# A nanobody against a bacterial HicB antitoxin

Our starting design is a nanobody that rests all three binding loops on a type II toxin-antitoxin system HicB family antitoxin.

Target: MPREYEYTVILEYDEEIDEYAALVPALPGCTSQGKTSEEALANVREAIRGHIEALRQLGREVPVEDRVKVAV

Starting nanobody: QVQLQESGGGLVQAGGSLRLSCAASGTTLRYRVTGWYRQAPGKEREFVATILTSGLTIYADSVKGRFTISRDNAKNTVYLQMNSLKPEDTAVYYCAVGNPSAVRDENEYDYWGQGTQVTVSS

This is the structural model for those sequences.
Amino acid sequence: MPREYEYTVILEYDEEIDEYAALVPALPGCTSQGKTSEEALANVREAIRGHIEALRQLGREVPVEDRVKVAV
Amino acid sequence: QVQLQESGGGLVQAGGSLRLSCAASGTTLRYRVTGWYRQAPGKEREFVATILTSGLTIYADSVKGRFTISRDNAKNTVYLQMNSLKPEDTAVYYCAVGNPSAVRDENEYDYWGQGTQVTVSS
């Protein structure tokens, strides 16, 4: 198992709560909030940790994200 | 100020059902981890269930298959549907909101409701 996971994070401003939200596409629904983009990113790191732990307790595979280059 | 209000407790016969509610203010449960804990007289508080921001759910073995945790983001409320209740389910039930990494460790939960009593008679 990897000692680190790397995930794409999407930052959005959530108008309903007047804060930033961080979303993790590879971990559907895993999200966080923060008053600043930096805080939302710090919090999503913790949300990712909890999500991975929950997947392991459920006996489910943890998604691994990667990048590919394609010559066109 | 984060405030959590439990409701839905009461007296029920064994085999019956109850639905607990935890309404939150001062925080948005869509972005929080929410759990249920319970404490019977003379016992330590124990984990019951948690729902992560993603909607993943984790249950204590003693309630798995009988209890269901869910979240209604529009109402900012988390529920615990309790079916097939047993006398050993008698306890004060607390909802709690945890830090983003929280799963089942009580110490990961920072905000707690005052609790609602559930009593299951034989």
């Amino acid at each position: 198992m990897p000692r680190e996971y790397e995930y794409t994070v999407i930052l959005e401003y959530d108008e309903e709560i007047d804060e930033y939200a961080a979303l993790v596409p590879a971990l559907p629904g895993c999200t966080s909030q923060g008053k600043t983009s930096e805080e939302a990113l710090a919090n999503v790191r913790e949300a990712i940790r909890g999500h991975i732990e929950a997947l392991r307790q459920l006996g489910r595979e943890v998604p691994v994200e990667d990048r590919v280059k394609v010559a066109v | 100020q984060v405030q959590l209000q439990e409701s839905g407790g009461g007296l029920v016969q064994a085999g019956g059902s109850l639905r607990l509610s935890c309404a939150a203010s001062g925080t948005t449960l869509r972005y929080r981890v929410t759990g249920w804990y319970r404490q019977a007289p003379g016992k330590e508080r124990e984990f019951v269930a948690t729902i992560l921001t993603s909607g993943l759910t984790i249950y204590a073995d003693s309630v798995k298959g009988r209890f269901t945790i869910s979240r209604d983001n529009a109402k900012n409320t988390v529920y615990l549907q309790m079916n097939s209740l047993k006398p050993e389910d008698t306890a004060v039930y607390y909802c709690a909101v945890g830090n983003p990494s929280a799963v089942r460790d009580e110490n990961e939960y920072d905000y707690w409701g005052q609790g609602t009593q559930v009593t299951v008679s034989s």

Numbering is sequential along each chain, without an antibody scheme. In CDR1, Tyr31 lies across the target's strands. In CDR2, Thr53 and Ser54 hydrogen-bond to the target's backbone, while Leu52, Leu56 and Ile58 lean on a target helix that CDR3 also follows.

Structures and outcomes here are computational predictions, with no experimental measurement behind them. Each trial makes replacements in the nanobody and is compared with the reference, the best design so far.

## CDR3 and the target helix

Trial 1 is Arg30→Tyr + Pro100→Ile + Arg104→Tyr. Arg30 grazes the target's Asp14 and Thr31, Pro100 rests on its Asn43, Glu46 and Ala47, and Arg104 hydrogen-bonds to its Gln57. Is this a better or a worse binder?

Prediction: Far worse, with no reliable pose. Losing proline's rigidity may unsettle CDR3, but three simultaneous replacements obscure the cause.

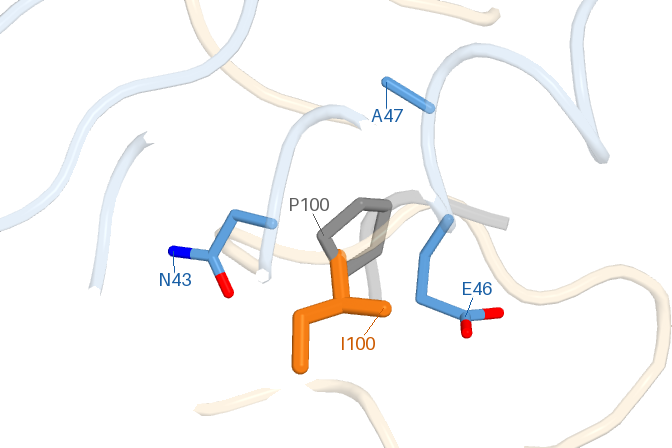
Pro100→Ile beside Asn43, Glu46 and Ala47, with the old side chain gray, the new one orange and target residues blue. Only one of the repeated predictions is pictured each time, with dashes for its possible hydrogen bonds; the text goes by what most predictions agree on, which may be fewer bonds.

Trial 2 is Ile58→Val + Val103→Phe. Ile58 contacts the target's Ala54 and Leu58, and Val103 its Gly50 and Glu53. Does this undermine what the reference does well?

Prediction: Yes, severely, and the binder's placement becomes uncertain. Valine may fall short of the helix, or phenylalanine may crowd it.

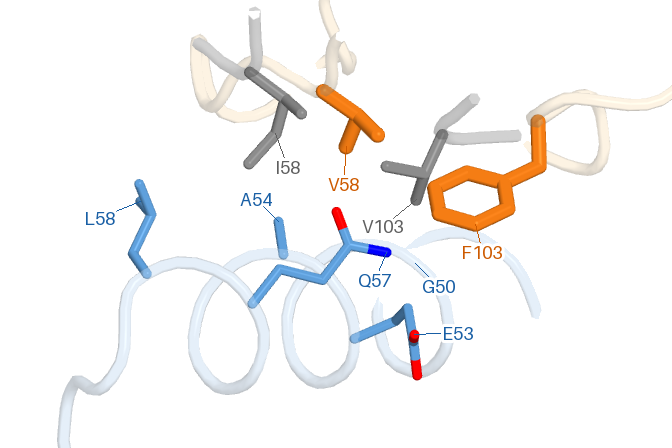
Ile58→Val + Val103→Phe with the target's Gly50, Glu53, Ala54 and Leu58.

Trial 3 is Arg30→Lys + Thr57→Leu + Ser101→Gln. Arg30 and Thr57 are marginal, the latter brushing the target's Leu58, while Ser101 sits against its Glu46. Suppose we say this impairs recognition: true?

Prediction: True, and greatly. No convincing complex emerges. Glutamine might be too long so near the helix, though it is not tested alone.

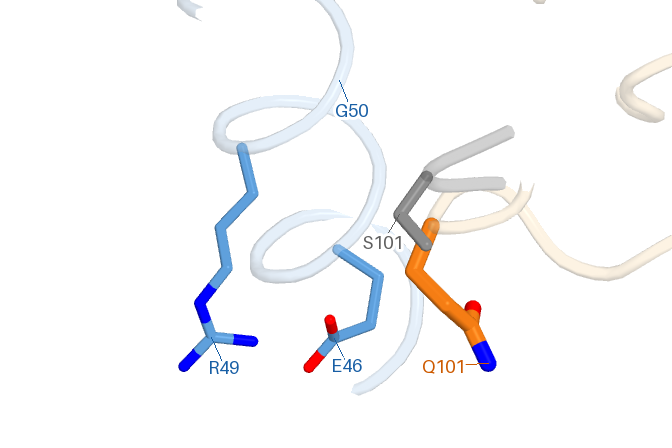
Ser101→Gln near the target's Glu46, Arg49 and Gly50.

## The acidic edge and the helix

Trial 4 is Thr28→Lys + Val103→Leu + Arg104→Asp. Thr28 skims the target's Ile17 and Gln33, Val103 meets its Gly50 and Glu53, and Arg104 bonds to its Gln57. Better or worse?

Prediction: Better, and this becomes the reference. Lys28 forms salt bridges with the target's Asp14 and Glu16 and lies against its Glu16 and Ile17. Leu103 covers the target's Glu53 and Ala54, while Leu52 loses Ala54 and Asp104 only grazes Gln57. A positive charge beside an acidic patch is a plausible benefit, but the credit belongs to all three together.

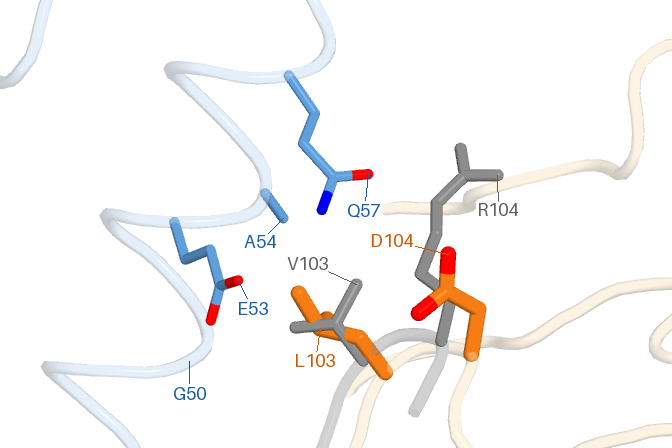
Val103→Leu + Arg104→Asp along the target's Gly50, Glu53, Ala54 and Gln57.

Trial 5 is Lys28→Tyr + Thr57→Asp + Leu103→Asn. Lys28 holds those salt bridges, Thr57 brushes the target's Leu58, and Leu103 covers its Glu53 and Ala54. Does this weaken the reference?

Prediction: Yes, by a wide margin, leaving no dependable pose. Removing both a complementary charge and a nonpolar contact could explain it.

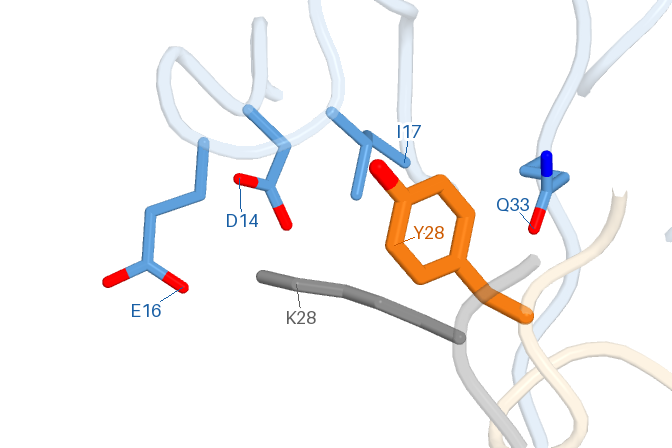
Lys28→Tyr near the target's Asp14, Glu16 and Ile17.

## CDR2 and neighbouring CDR1

Trial 6 is Leu52→Phe. The leucine presses against the target's His51. Is it true that recognition suffers?

Prediction: True, it suffers badly, and the model cannot settle on a pose. Both residues are hydrophobic, so shape is the likely problem: a rigid ring may not fit where leucine does.

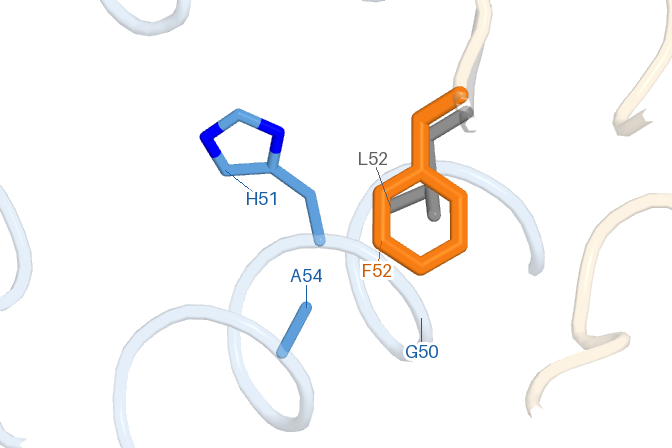
Leu52→Phe laid onto the earlier design's pose, beside the target's Gly50, His51 and Ala54.

Trial 7 is Arg32→Lys. The arginine only just reaches the target's Gln33. Does the binder get better or worse?

Prediction: Better, so Lys32 is carried forward. It keeps the positive charge and the same faint touch on Gln33, so the contacts do not explain the gain.

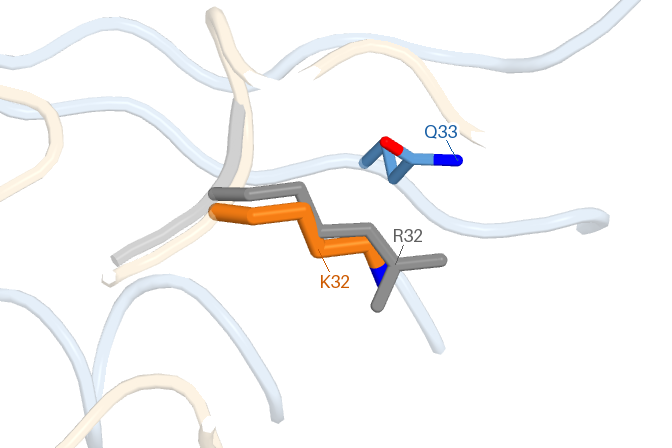
Arg32→Lys beside the target's Gln33.

Trial 8 is Arg30→Lys + Thr53→Pro. Arg30 skims the target's Asp14 and Thr31, while Thr53 rests on that threonine and hydrogen-bonds to its backbone. Does this undermine the reference?

Prediction: Yes, it does. Lys30 stays marginal, and Pro53 merely grazes the target's Gly29 and Thr31. Leu52, Ser54 and Pro100 lose packing against the target's His51, Cys30 and Asn43, respectively. Proline has neither a hydroxyl nor a backbone NH to donate, making it the likelier cause.

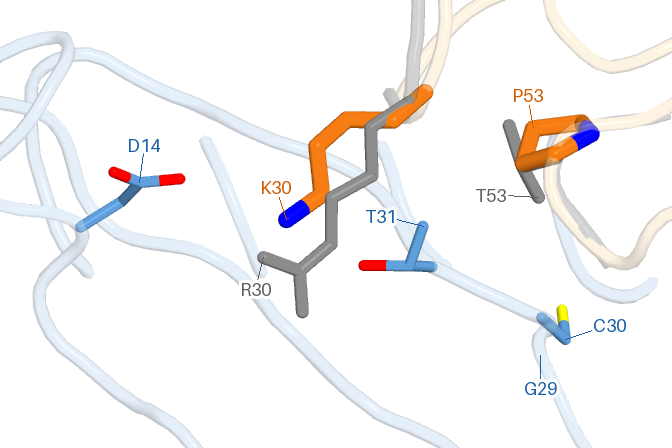
Thr53→Pro + Arg30→Lys with the target's Asp14, Gly29, Cys30 and Thr31.

Trial 9 is Lys32→Ser + Thr53→Ile + Ser54→Ile. Lys32 brushes the target's Gln33 and Thr53 bonds to its Thr31 backbone. Ser54 lies on the target's Gly29 and Cys30, bonding backbone to backbone with Gly29 and also to His51. Would recognition be impaired?

Prediction: Yes, heavily, with no trustworthy placement. The isoleucines put nonpolar bulk where small hydroxyl-bearing residues approach the target's backbone, which probably contributes.

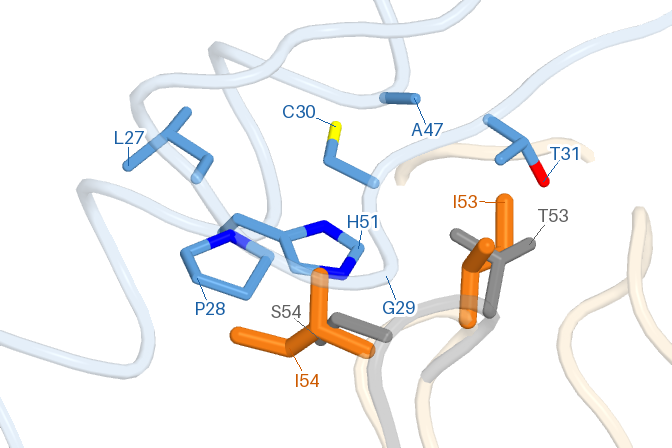
Ser54→Ile + Thr53→Ile by the target's Gly29, Cys30, Thr31 and His51.

## Side chains facing the helix and strands

Trial 10 is Leu52→Ser + Ile58→Leu + Pro100→Ile. Leu52 meets the target's His51, Ile58 its Ala54 and Leu58, and Pro100 its Asn43, Glu46 and Ala47. A better binder or a worse one?

Prediction: Much worse, and its position is unresolved. Three helix contacts change shape at once, so none can be singled out.

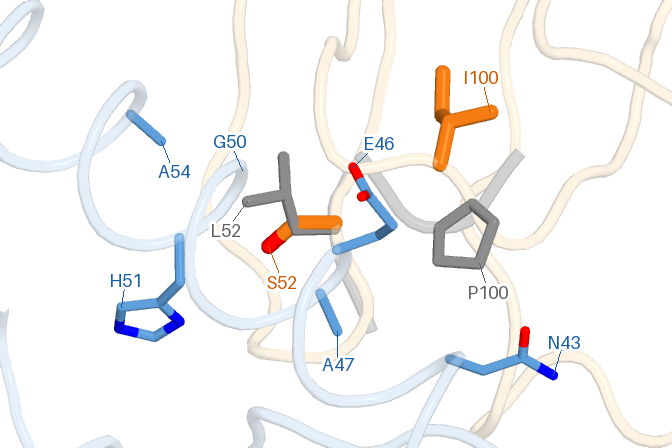
Pro100→Ile + Leu52→Ser along the target's Asn43, Glu46, Ala47 and His51.

Trial 11 is Leu103→Phe. The leucine lies on the target's Glu53 and Ala54. Does this erode what the reference achieves?

Prediction: Yes, substantially. Phe103 contacts the target's Arg49, Gly50 and Glu53. Asp104 gains a salt bridge to Arg49 and Lys28 gains packing on the target's Glu16, but Leu52 moves from the target's His51 to Gly50, and Ile58 loses its hold on Leu58. The ring seems to shift the binder along the helix, at a cost the new contacts cannot repay. It may also have hurt trial 2.

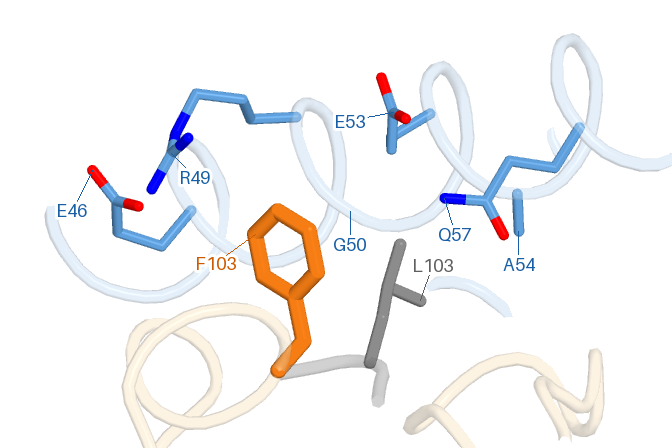
Leu103→Phe against the target's Arg49, Gly50, Glu53 and Ala54.

Trial 12 is Arg30→Lys alone. The arginine lightly touches the target's Asp14 and Thr31. True or false: recognition is impaired?

Prediction: False; it stays about level, and the reference keeps Arg30. Lys30 grazes only the target's Thr31. This points to proline as the problem in trial 8, and suggests the other replacements drove trial 3.

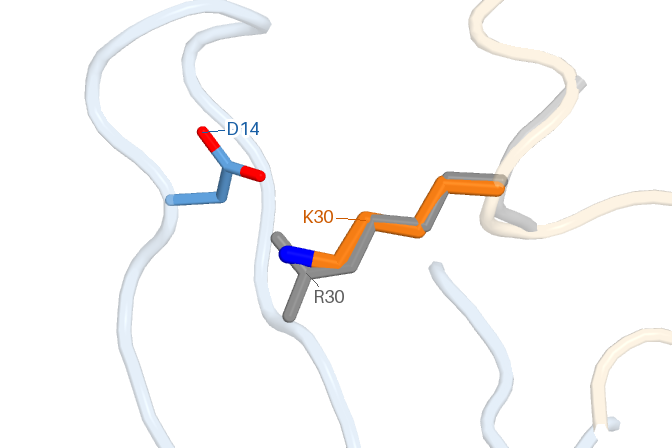
Arg30→Lys near the target's Asp14.

Trial 13 is Thr53→Asp + Leu56→Tyr. Thr53 bonds to the target's Thr31 backbone, and Leu56 nestles against its His51 and Leu55. Better or worse?

Prediction: Far worse, without a credible pose. An aspartate side chain cannot normally donate a hydrogen bond, and tyrosine may overfill the leucine's space.

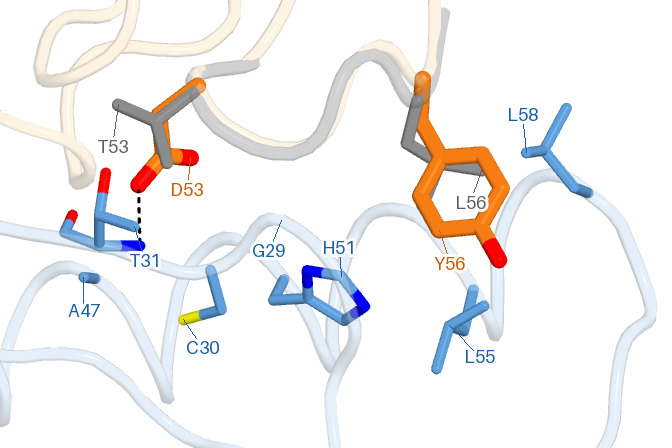
Leu56→Tyr + Thr53→Asp with the target's Gly29, Thr31, His51 and Leu55.

Trial 14 is Tyr31→Glu + Ser101→Asp. Tyr31 hydrogen-bonds to the target's Asp14 and spreads over its Ile17, Ala21, Thr31, Ser32 and Gln33. Ser101 touches the target's Glu46. Does this undercut the reference?

Prediction: Yes, drastically, and no clear binding mode remains. Each replacement puts a negative charge where its predecessor touched an acidic residue, so repulsion is plausible, on top of losing the ring.

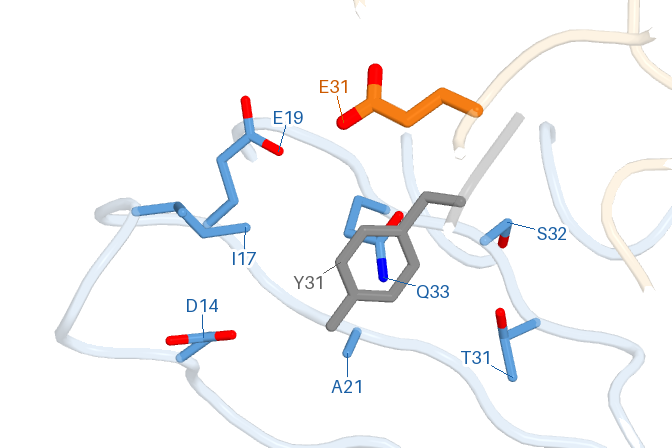
Tyr31→Glu among the target's Asp14, Ile17, Ala21, Thr31 and Gln33.

## The CDR2 turn and its surroundings

Trial 15 is Gly55→Asp + Ser101→Gly. Gly55 has no lasting contact with the target, and Ser101 rests on its Glu46. Is it true that this harms recognition?

Prediction: Not true; recognition improves, and both replacements enter the reference. Asp55 also makes no lasting contact, and Gly101 skims the target's Glu46, Ala47 and Gly50. Thr53 gains a hydrogen bond to the target's Gly29 backbone, although Tyr31 loses its Ser32 contact and Ser54 its Cys30 contact. Glycine may ease the fit against the helix, consistent with the larger residues in trials 3 and 14, but Asp55 could equally help by shaping the turn.

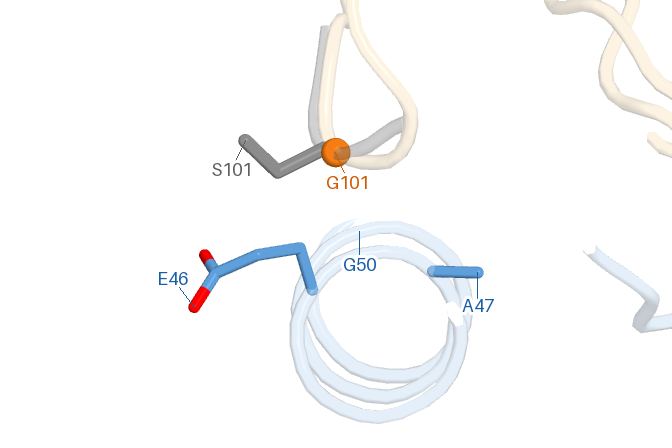
Ser101→Gly beside the target's Glu46, Ala47 and Gly50.

Trial 16 is Ser54→Arg. The serine hydrogen-bonds to the target's Gly29 backbone and His51. Do we get a better or a worse binder?

Prediction: A worse one. Arg54 finds no stable partner, Thr53 loses both bonds to the target's backbone, and Leu52 leaves the target's His51. New contacts from Leu52, Thr53 and Asp55 to the target's Ala54, Gly29 and Arg60, respectively, do not compensate. The site seems too snug for a large residue, which also fits trial 9.

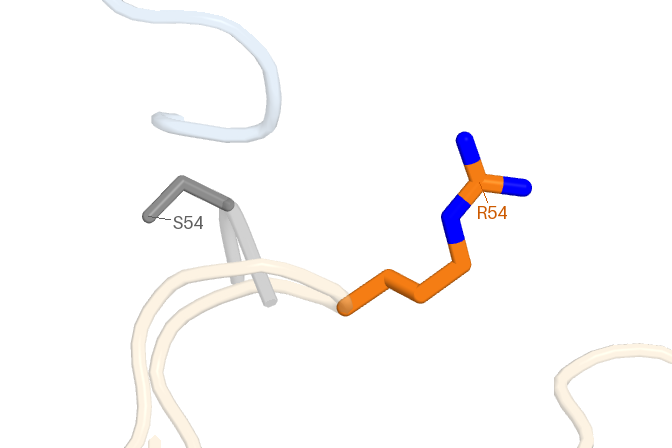
Ser54→Arg with the old binder laid onto the new pose and no target residue close enough to draw.

Trial 17 is Thr53→Trp + Pro100→Ile. Thr53 bonds to the target's backbone at Gly29 and Thr31, and Pro100 rests on its Asn43, Glu46 and Ala47. Does this undermine the reference?

Prediction: Yes, sharply, and the pose is in doubt. Tryptophan probably cannot fit threonine's place. Ile100 has accompanied three large losses, though always with other replacements.

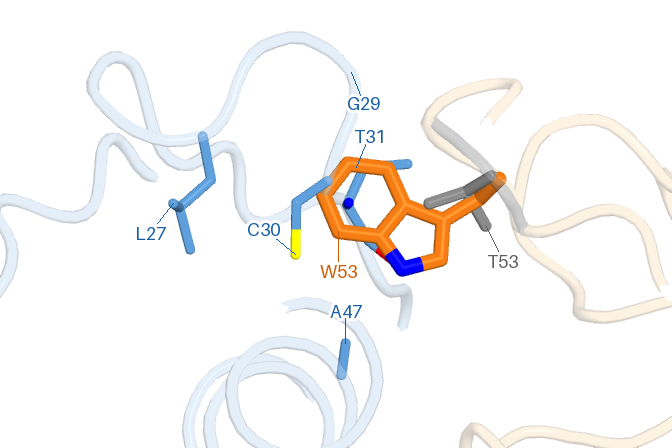
Thr53→Trp laid onto the earlier design's pose, near the target's Gly29, Cys30 and Thr31.

Trial 18 is Tyr31→Arg + Leu56→Asn + Ile58→Gly. Tyr31 bonds to the target's Asp14 and covers the nearby strands, Leu56 meets its His51 and Leu55, and Ile58 its Ala54 and Leu58. Recognition suffers: true or false?

Prediction: True, and severely, with no well-defined complex. Arginine could in principle pair with Asp14, but the loss of three packing side chains probably outweighs that.

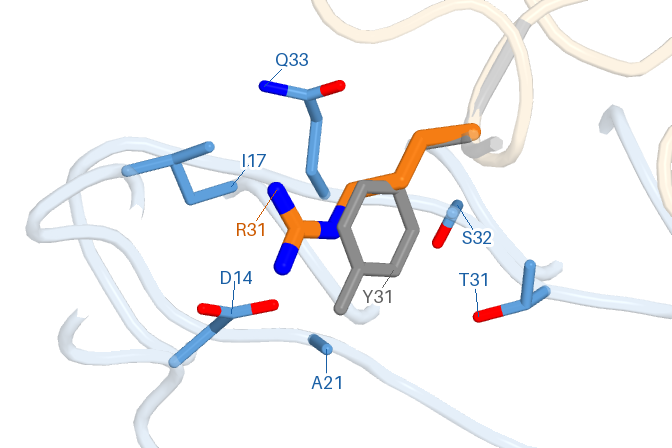
Tyr31→Arg laid onto the earlier design's pose, among the target's Asp14, Ile17, Ala21 and Gln33.

## What this target wants

The best design comes from trial 15 and carries Thr28→Lys + Arg32→Lys + Gly55→Asp + Ser101→Gly + Val103→Leu + Arg104→Asp. It is predicted to bind far better than the start, with a confidently modelled interface.

Final nanobody: QVQLQESGGGLVQAGGSLRLSCAASGTKLRYKVTGWYRQAPGKEREFVATILTSDLTIYADSVKGRFTISRDNAKNTVYLQMNSLKPEDTAVYYCAVGNPGALDDENEYDYWGQGTQVTVSS

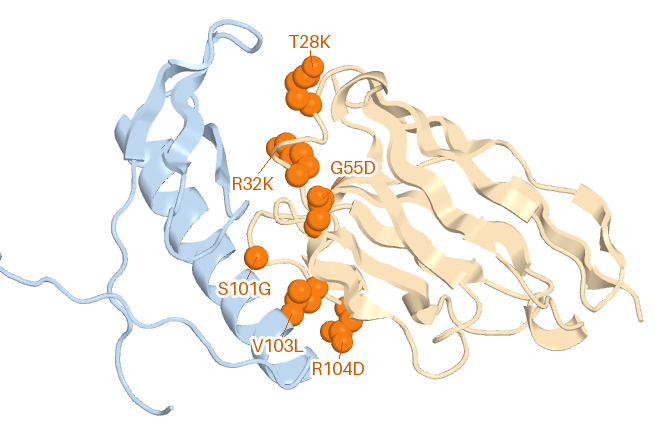
The whole final complex, with the target pale blue, the binder pale orange and side chains that differ from the start as orange spheres.

On the target's strands and acidic edge, the predictions favor an aromatic hydrogen-bond donor at binder position 31, reaching Asp14, and a positive Lys28, which finally pairs with Glu16. They also prefer lysine to arginine at 32, for unclear reasons. Beside the target's Gly29, Thr31 and His51, they favor the small, hydrogen-bonding Thr53 and Ser54.

Along the target's helix, they favor the binder's aliphatic Leu52, Leu56, Ile58 and Leu103, with compact Pro100 and Gly101. Several of these preferences rest on combined replacements and remain tentative.

The clearest things to avoid are phenylalanine at binder positions 52 and 103, arginine at 54 and, by inference, proline at 53. Acidic side chains facing the target's Asp14 or Glu46 also look risky. Overall, the predictions favor a close fit that preserves CDR2's hydrogen bonds over added bulk.